Changing a minibinder against a Pseudomonas cupin

The target is a cupin type-2 domain-containing protein from Pseudomonas, and the binder is an 80-residue minibinder. All structures and outcomes here are computed rather than measured, with each effect coming from a comparison of predicted interfaces.

Target sequence: MNAYSITRKADAHFKNEYGCRFARYLPWNKQEPSNNGAALSVIAAGEQSHAHAHDEYEFFYVCSGTGIFWVQDRSEMIQAGDAIWVQPNTQHYFQNVSSTAILEVFSVWSTEKTGVDA

Starting design: DEKFSKFSKAELRELIRGLKSFIKNKESYLKRLLKESPGGSSSKAAEEIKPLRQIIRHSKRYLSEIEQYLKALEEKEALQ

The starting design lays two helices and an N-terminal loop across the target's strands and adjoining loops. Binder Phe4 and Phe7, in the loop, rest on target Met77. Along helix 1, binder Leu15 spans target Met77 and Val97, binder Leu19 and Phe22 also meet that valine, and binder Lys26 forms a salt bridge with target Glu47. Helix 2 sets Ile55, His58, Ser59 and Tyr62 against a surface that includes target Ile68, Trp70, Tyr93 and Gln95.

Every change is made in the binder. Each design is built on and compared with the best one so far, called the parent sequence.

1. Changing Phe7 to Glu and His58 to Leu is predicted to weaken binding greatly. In the parent sequence, Phe7 lies on target Met77, while His58 touches target Trp70 and hydrogen-bonds to target Tyr93. The design has no reliable modelled placement, perhaps because a charge suits the methionine poorly or because leucine cannot supply the hydrogen bond.

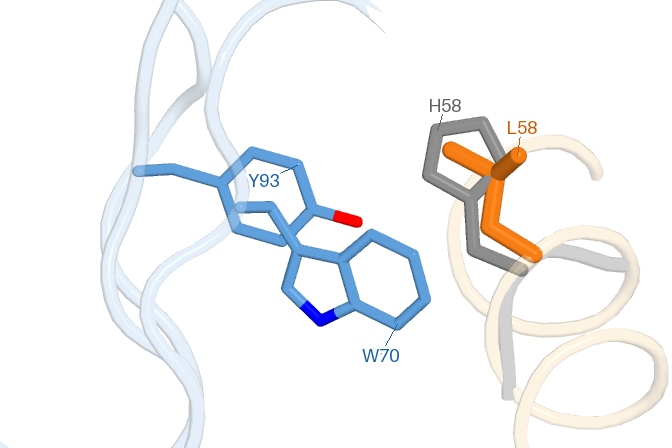
His58 to Leu near target Trp70 and Tyr93, overlaid on the parent's pose, with the old side chain gray, the new one orange and target residues blue. These views use one predicted model apiece and draw its polar contacts as dashes; the text follows the consensus of the predictions, so the two can differ.

2. Leu15 to Phe with Phe22 to Tyr gives a predicted gain. The larger Phe15 keeps target Met77 and Val97 and also reaches target Gly67 and Ile68. Tyr22 trades contact with target Glu47 for target Asn96 and adds a hydrogen bond to target Gln48. Broader packing and the new polar link may both help, and this design becomes the parent sequence.

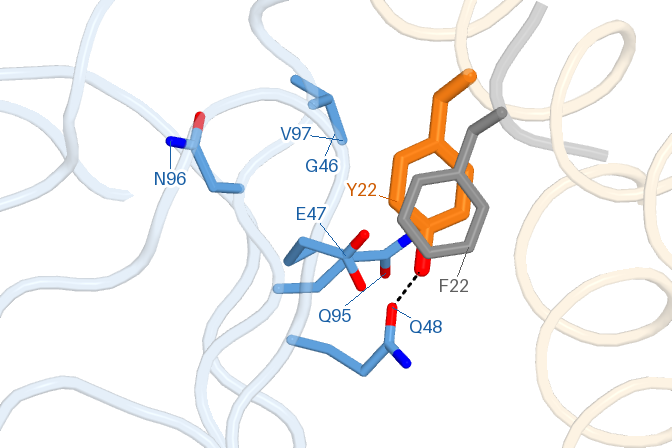
Phe22 to Tyr among target Gly46, Glu47, Gln48, Gln95, Asn96 and Val97.

3. With Leu19 to Lys and Arg61 to Ala, predicted affinity falls sharply. Leu19 normally rests on target Val97, whereas Arg61, in helix 2, only grazes target Trp70. The new contacts are uncertain, but burying a charge beside the valine is a plausible cost.

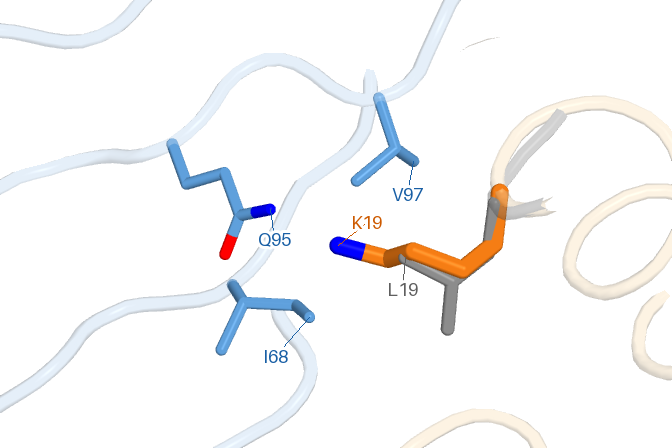
Leu19 to Lys, overlaid on the parent's pose, near target Ile68, Gln95 and Val97.

4. His58 to Ala and Ser59 to Asn bring a large predicted loss. Alanine removes the ring that lies against target Trp70, and asparagine may be too bulky where serine hydrogen-bonds to target Gln95. No dependable pose emerges, and either change could be responsible.

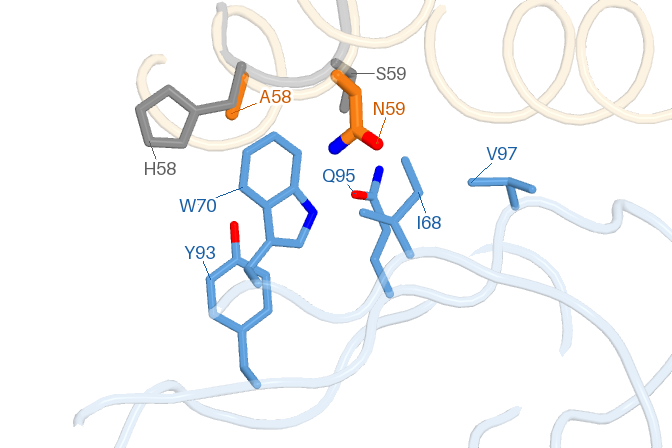
Ser59 to Asn and His58 to Ala, overlaid on the parent's pose, near target Trp70, Tyr93 and Gln95.

5. The design with Leu12 to Arg and Tyr62 to Gly is predicted to bind far worse. Both original residues touch target Met77, and Tyr62 also bonds to its backbone and covers target Ile68 and Ser75. The resulting arrangement is unclear, but glycine strips away a ring and tends to loosen helices, while arginine brings charge to a nonpolar contact.

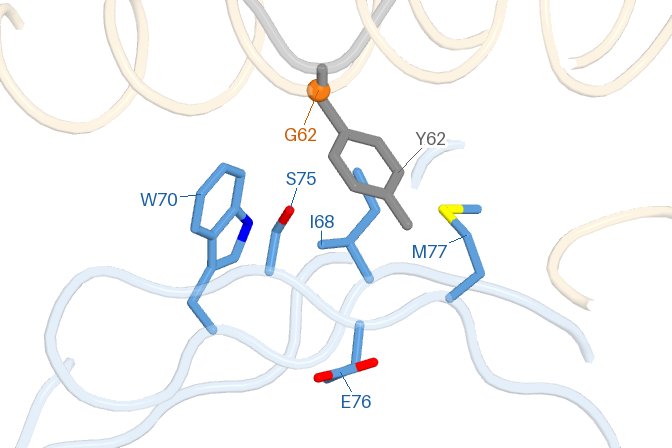
Tyr62 to Gly beside target Ile68, Trp70, Ser75 and Met77.

6. Ser59 to Asp and Arg61 to Phe make predicted affinity decrease steeply, leaving no trustworthy placement. Arg61 has only a glancing contact with target Trp70, so suspicion falls more on replacing the small hydroxyl that bonds to target Gln95 with a charged group. That fits design 4, although neither design changes Ser59 alone.

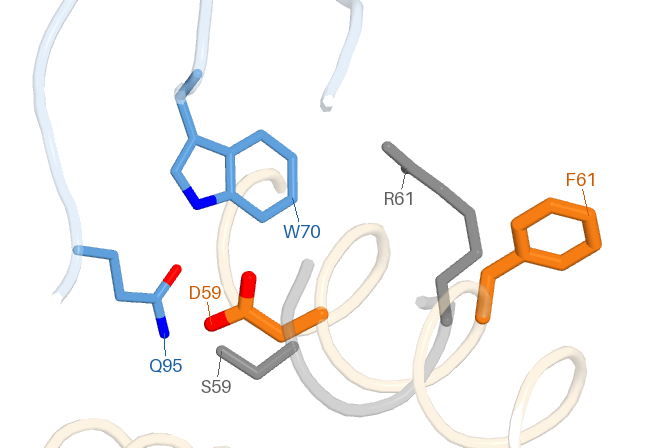
Ser59 to Asp and Arg61 to Phe with target Trp70 and Gln95.

7. Changing Leu19 to Arg and Tyr62 to Thr is predicted to weaken binding severely. A charged side chain replaces the leucine on target Val97, and threonine is probably too short to span target Ile68, Ser75 and Met77 as tyrosine does. The binder cannot be placed with confidence, so these remain inferences from the old contacts.

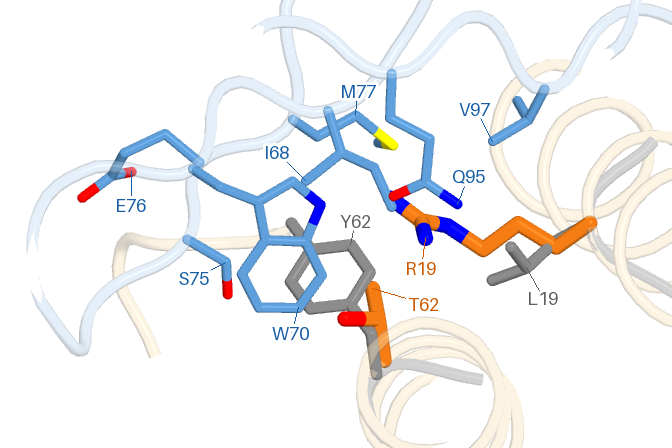
Tyr62 to Thr and Leu19 to Arg, overlaid on the parent's pose, near target Ile68, Met77 and Val97.

8. With Lys3 to Gln and Lys6 to Arg, predicted affinity rises sharply. Previously Lys3 only brushes target Ser75, and Lys6 has no lasting partner. Now Gln3 hydrogen-bonds to the backbone of target Ser75 and Met77, while Arg6 bonds to that methionine's backbone and forms a salt bridge with target Asp82. Binder Ile66 also gains contact with target Met77. The pair seems to fasten the loop along the target strand, and both changes are carried forward.

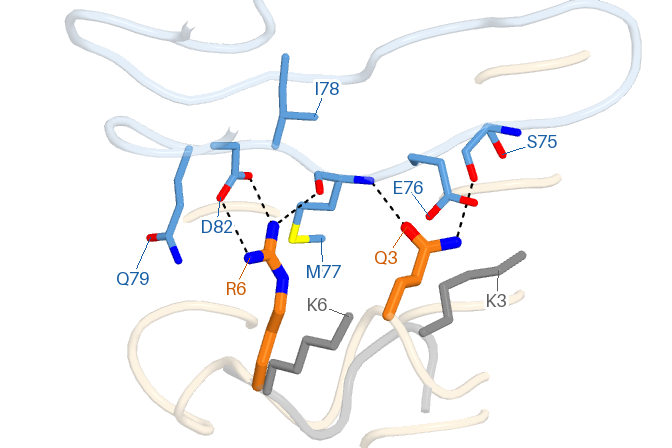
Lys3 to Gln and Lys6 to Arg along target Ser75, Met77, Gln79 and Asp82.

9. Leu12 to Asp with Gly18 to Ser gives a predicted loss. In helix 1, Asp12 only skims target Met77, where leucine packs, and Ser18 stays as marginal to target Val97 as glycine. The binder's loop gains some contacts, but its Gln3 and Phe4 lose their links to target Met77. Poorer nonpolar cover of the methionine is a likely cause.

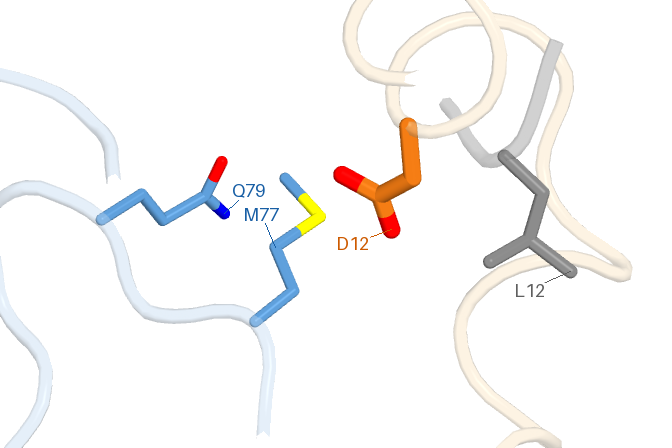
Leu12 to Asp near target Met77 and Gln79, with the parent overlaid on the new pose.

10. After Gln3 to Lys and Phe7 to Trp, the design is predicted to bind worse. Trp7 keeps target Met77 and Gln79 and adds target Ile78. However, Lys3 gives up glutamine's backbone hydrogen bonds, and binder Arg6 loses its salt bridge to target Asp82. The extra ring surface apparently does not make up for those polar links.

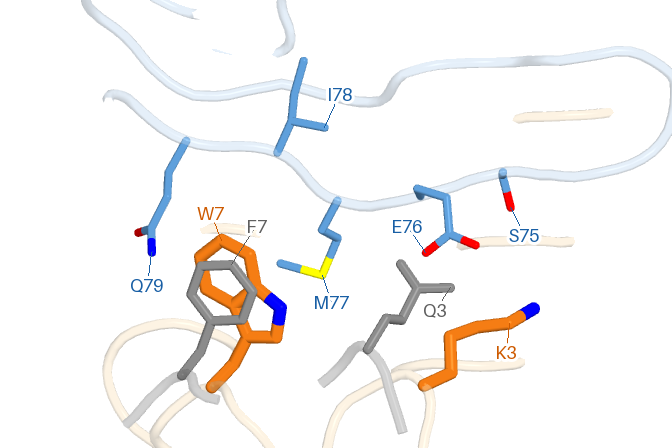
Phe7 to Trp and Gln3 to Lys beside target Ser75, Met77, Ile78 and Gln79.

11. Gly18 to Asp and Tyr62 to Phe are predicted to strengthen binding. Asp18 lies against target Val97 and Ser98, where glycine hardly reaches. Phe62 loses the hydroxyl's bond to the backbone of target Met77 but picks up target Trp70. Among other shifts, binder His58 bonds to target Tyr93, and binder Gln3 releases target Ser75. Added packing at either changed position may outweigh the lost bonds, and both changes enter the parent sequence.

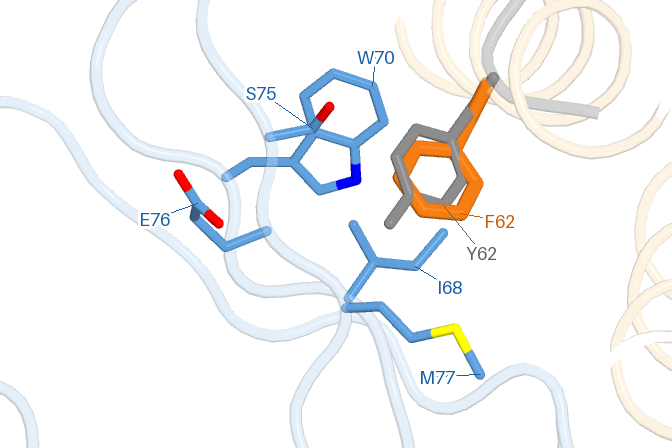
Tyr62 to Phe among target Ile68, Trp70, Ser75 and Met77.

12. Ser28 to Ala and Glu48 to Gln leave predicted affinity about the same. These binder positions, in helices 1 and 2 respectively, make no persistent contact with the target before or after, which probably explains the result. The parent sequence stays.

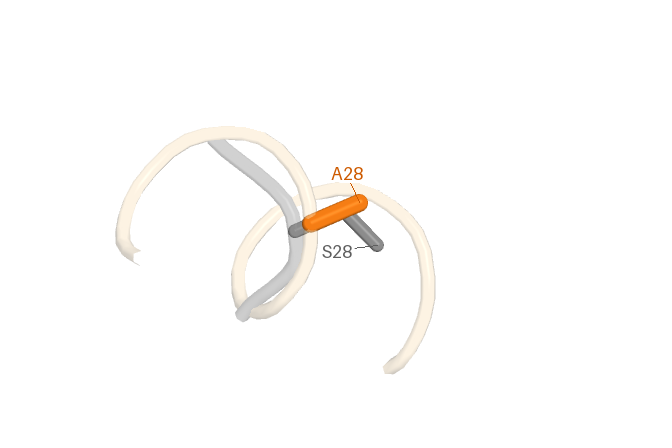
Ser28 to Ala, with no target residue near enough to draw.

13. Phe7 to Tyr with Ile55 to Leu makes little difference to predicted binding. Tyr7 adds a hydrogen bond to the backbone of target Met77, while binder Arg6 loses its own bond there and its salt bridge to target Asp82. Leu55 keeps target Gln48 and Tyr93 but leaves target Gln95. Gains and losses may cancel, and the design is not carried forward.

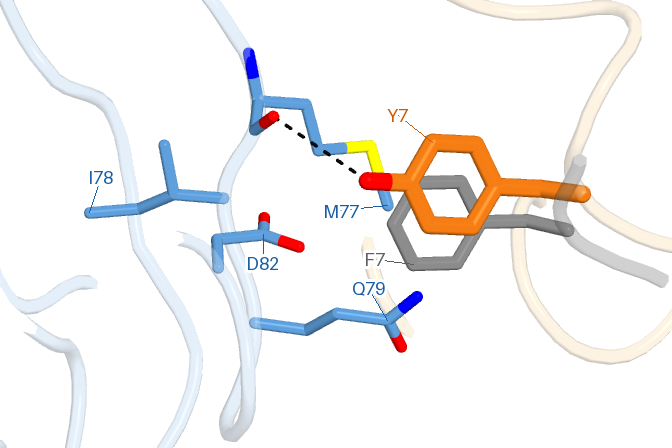
Phe7 to Tyr near target Met77, Ile78, Gln79 and Asp82.

14. Phe7 to Leu and Tyr22 to Lys produce a large predicted loss, with no well-defined pose. In the parent sequence, Tyr22 covers target Gly46, Asn96 and Val97 and hydrogen-bonds to target Gln48 and Gln95. A flexible lysine is unlikely to do both jobs, and Leu7 may also offer target Met77 less surface.

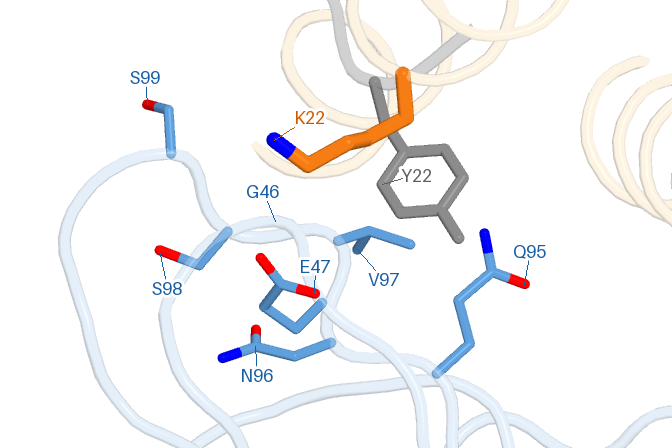
Tyr22 to Lys near target Gly46, Gln95, Asn96 and Val97.

15. With Phe7 to Lys and Tyr22 to Arg, predicted affinity decreases greatly. Lys7 still touches target Met77 and now hydrogen-bonds to target Gln79. Arg22 retains only target Gly46 and Val97, without tyrosine's hydrogen bonds, and binder Lys26 loses its salt bridge to target Glu47. Together with design 14, this suggests that a long cation is a poor substitute for the ring at binder position 22.

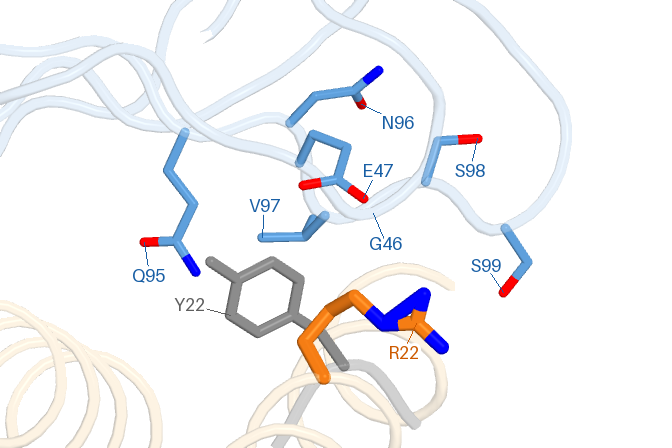
Tyr22 to Arg near target Gly46, Glu47, Gln95 and Val97.

16. Changing Phe7 to Asn and His58 to Phe is predicted to weaken binding. Asn7 hydrogen-bonds to target Gln79 but no longer covers target Met77. Phe58 stays on target Trp70 yet lacks the ring nitrogen to bond with target Tyr93, and binder Lys26 loses its bond to target Gln48. Any of these losses could contribute.

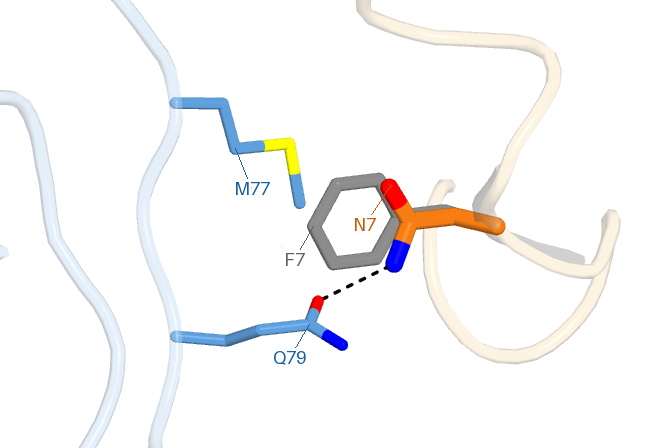
Phe7 to Asn beside target Met77 and Gln79.

17. The design with Phe15 to Ser and Lys26 to Ala is predicted to bind much worse. Phe15 spreads over target Thr66, Gly67, Ile68, Met77 and Val97, whereas serine just grazes the methionine. Ala26 loses the salt bridge to target Glu47 and the hydrogen bonds to target Gly46 and Gln48. Helix 1 thus appears to lose both a nonpolar and a polar anchor.

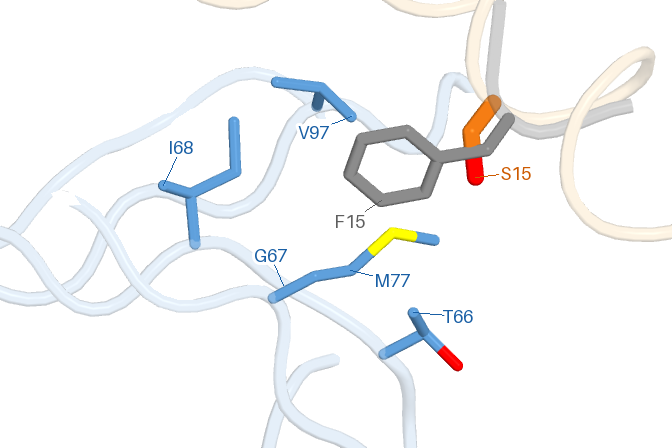
Phe15 to Ser facing target Thr66, Gly67, Ile68, Met77 and Val97.

18. With Glu2 to Ser and Ile55 to Leu, predicted affinity increases. Neither residue at loop position 2 holds a contact, and Leu55 keeps target Gln48 and Tyr93 while leaving target Gln95. Binder Gln3 regains its bond to the backbone of target Ser75, and binder His58 loses its bond to target Tyr93. These contacts do not clearly explain the gain, especially as Leu55 also appears in the neutral design 13. Both changes are kept.

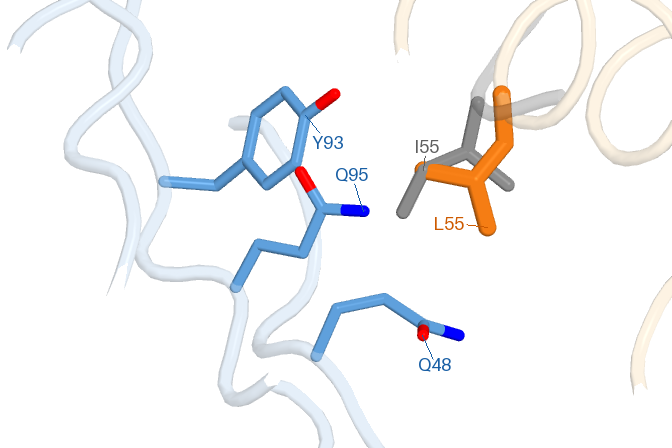
Ile55 to Leu beside target Gln48, Tyr93 and Gln95.

Design 18 is the best overall, combining the changes from designs 2, 8, 11 and 18. It has a confidently modelled interface and is predicted to bind far better than the starting design.

Final design: DSQFSRFSKAELREFIRDLKSYIKNKESYLKRLLKESPGGSSSKAAEEIKPLRQLIRHSKRFLSEIEQYLKALEEKEALQ

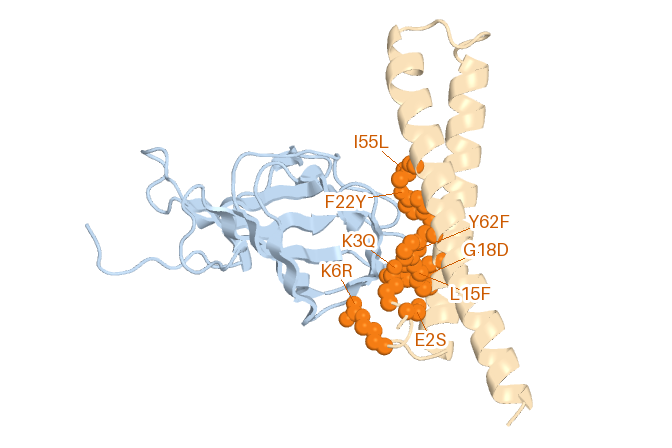
The final complex, with the target pale blue, the binder pale orange and side chains that differ from the start as orange spheres.

The predictions favor a binder that covers target Ile68, Met77 and Val97 with nonpolar side chains. On the binder, that means phenylalanines at 15 and 62, supported by rings at 4 and 7 and leucines at 12 and 19. Beside this patch, binder Tyr22 combines a ring with hydrogen bonds to target Gln48 and Gln95. Helix 2 contributes an aliphatic residue at 55, His58 against target Trp70, and a small Ser59 bonding to target Gln95.

At the ends of the interface, the predictions favor specific polar partners: binder Gln3 and Arg6 for the backbone of target Ser75 and Met77 and the charge of target Asp82, and binder Lys26 for target Glu47. Binder Asp18 shows that a charge can be accommodated beside target Val97 and Ser98.

The predictions disfavor designs that put charge at binder positions 12, 19, 22 or 59, remove the ring at 7, 15 or 62, or replace His58 or Lys26. Because the changes come in pairs, these preferences are inferred from patterns across designs, and none is established for a single residue alone.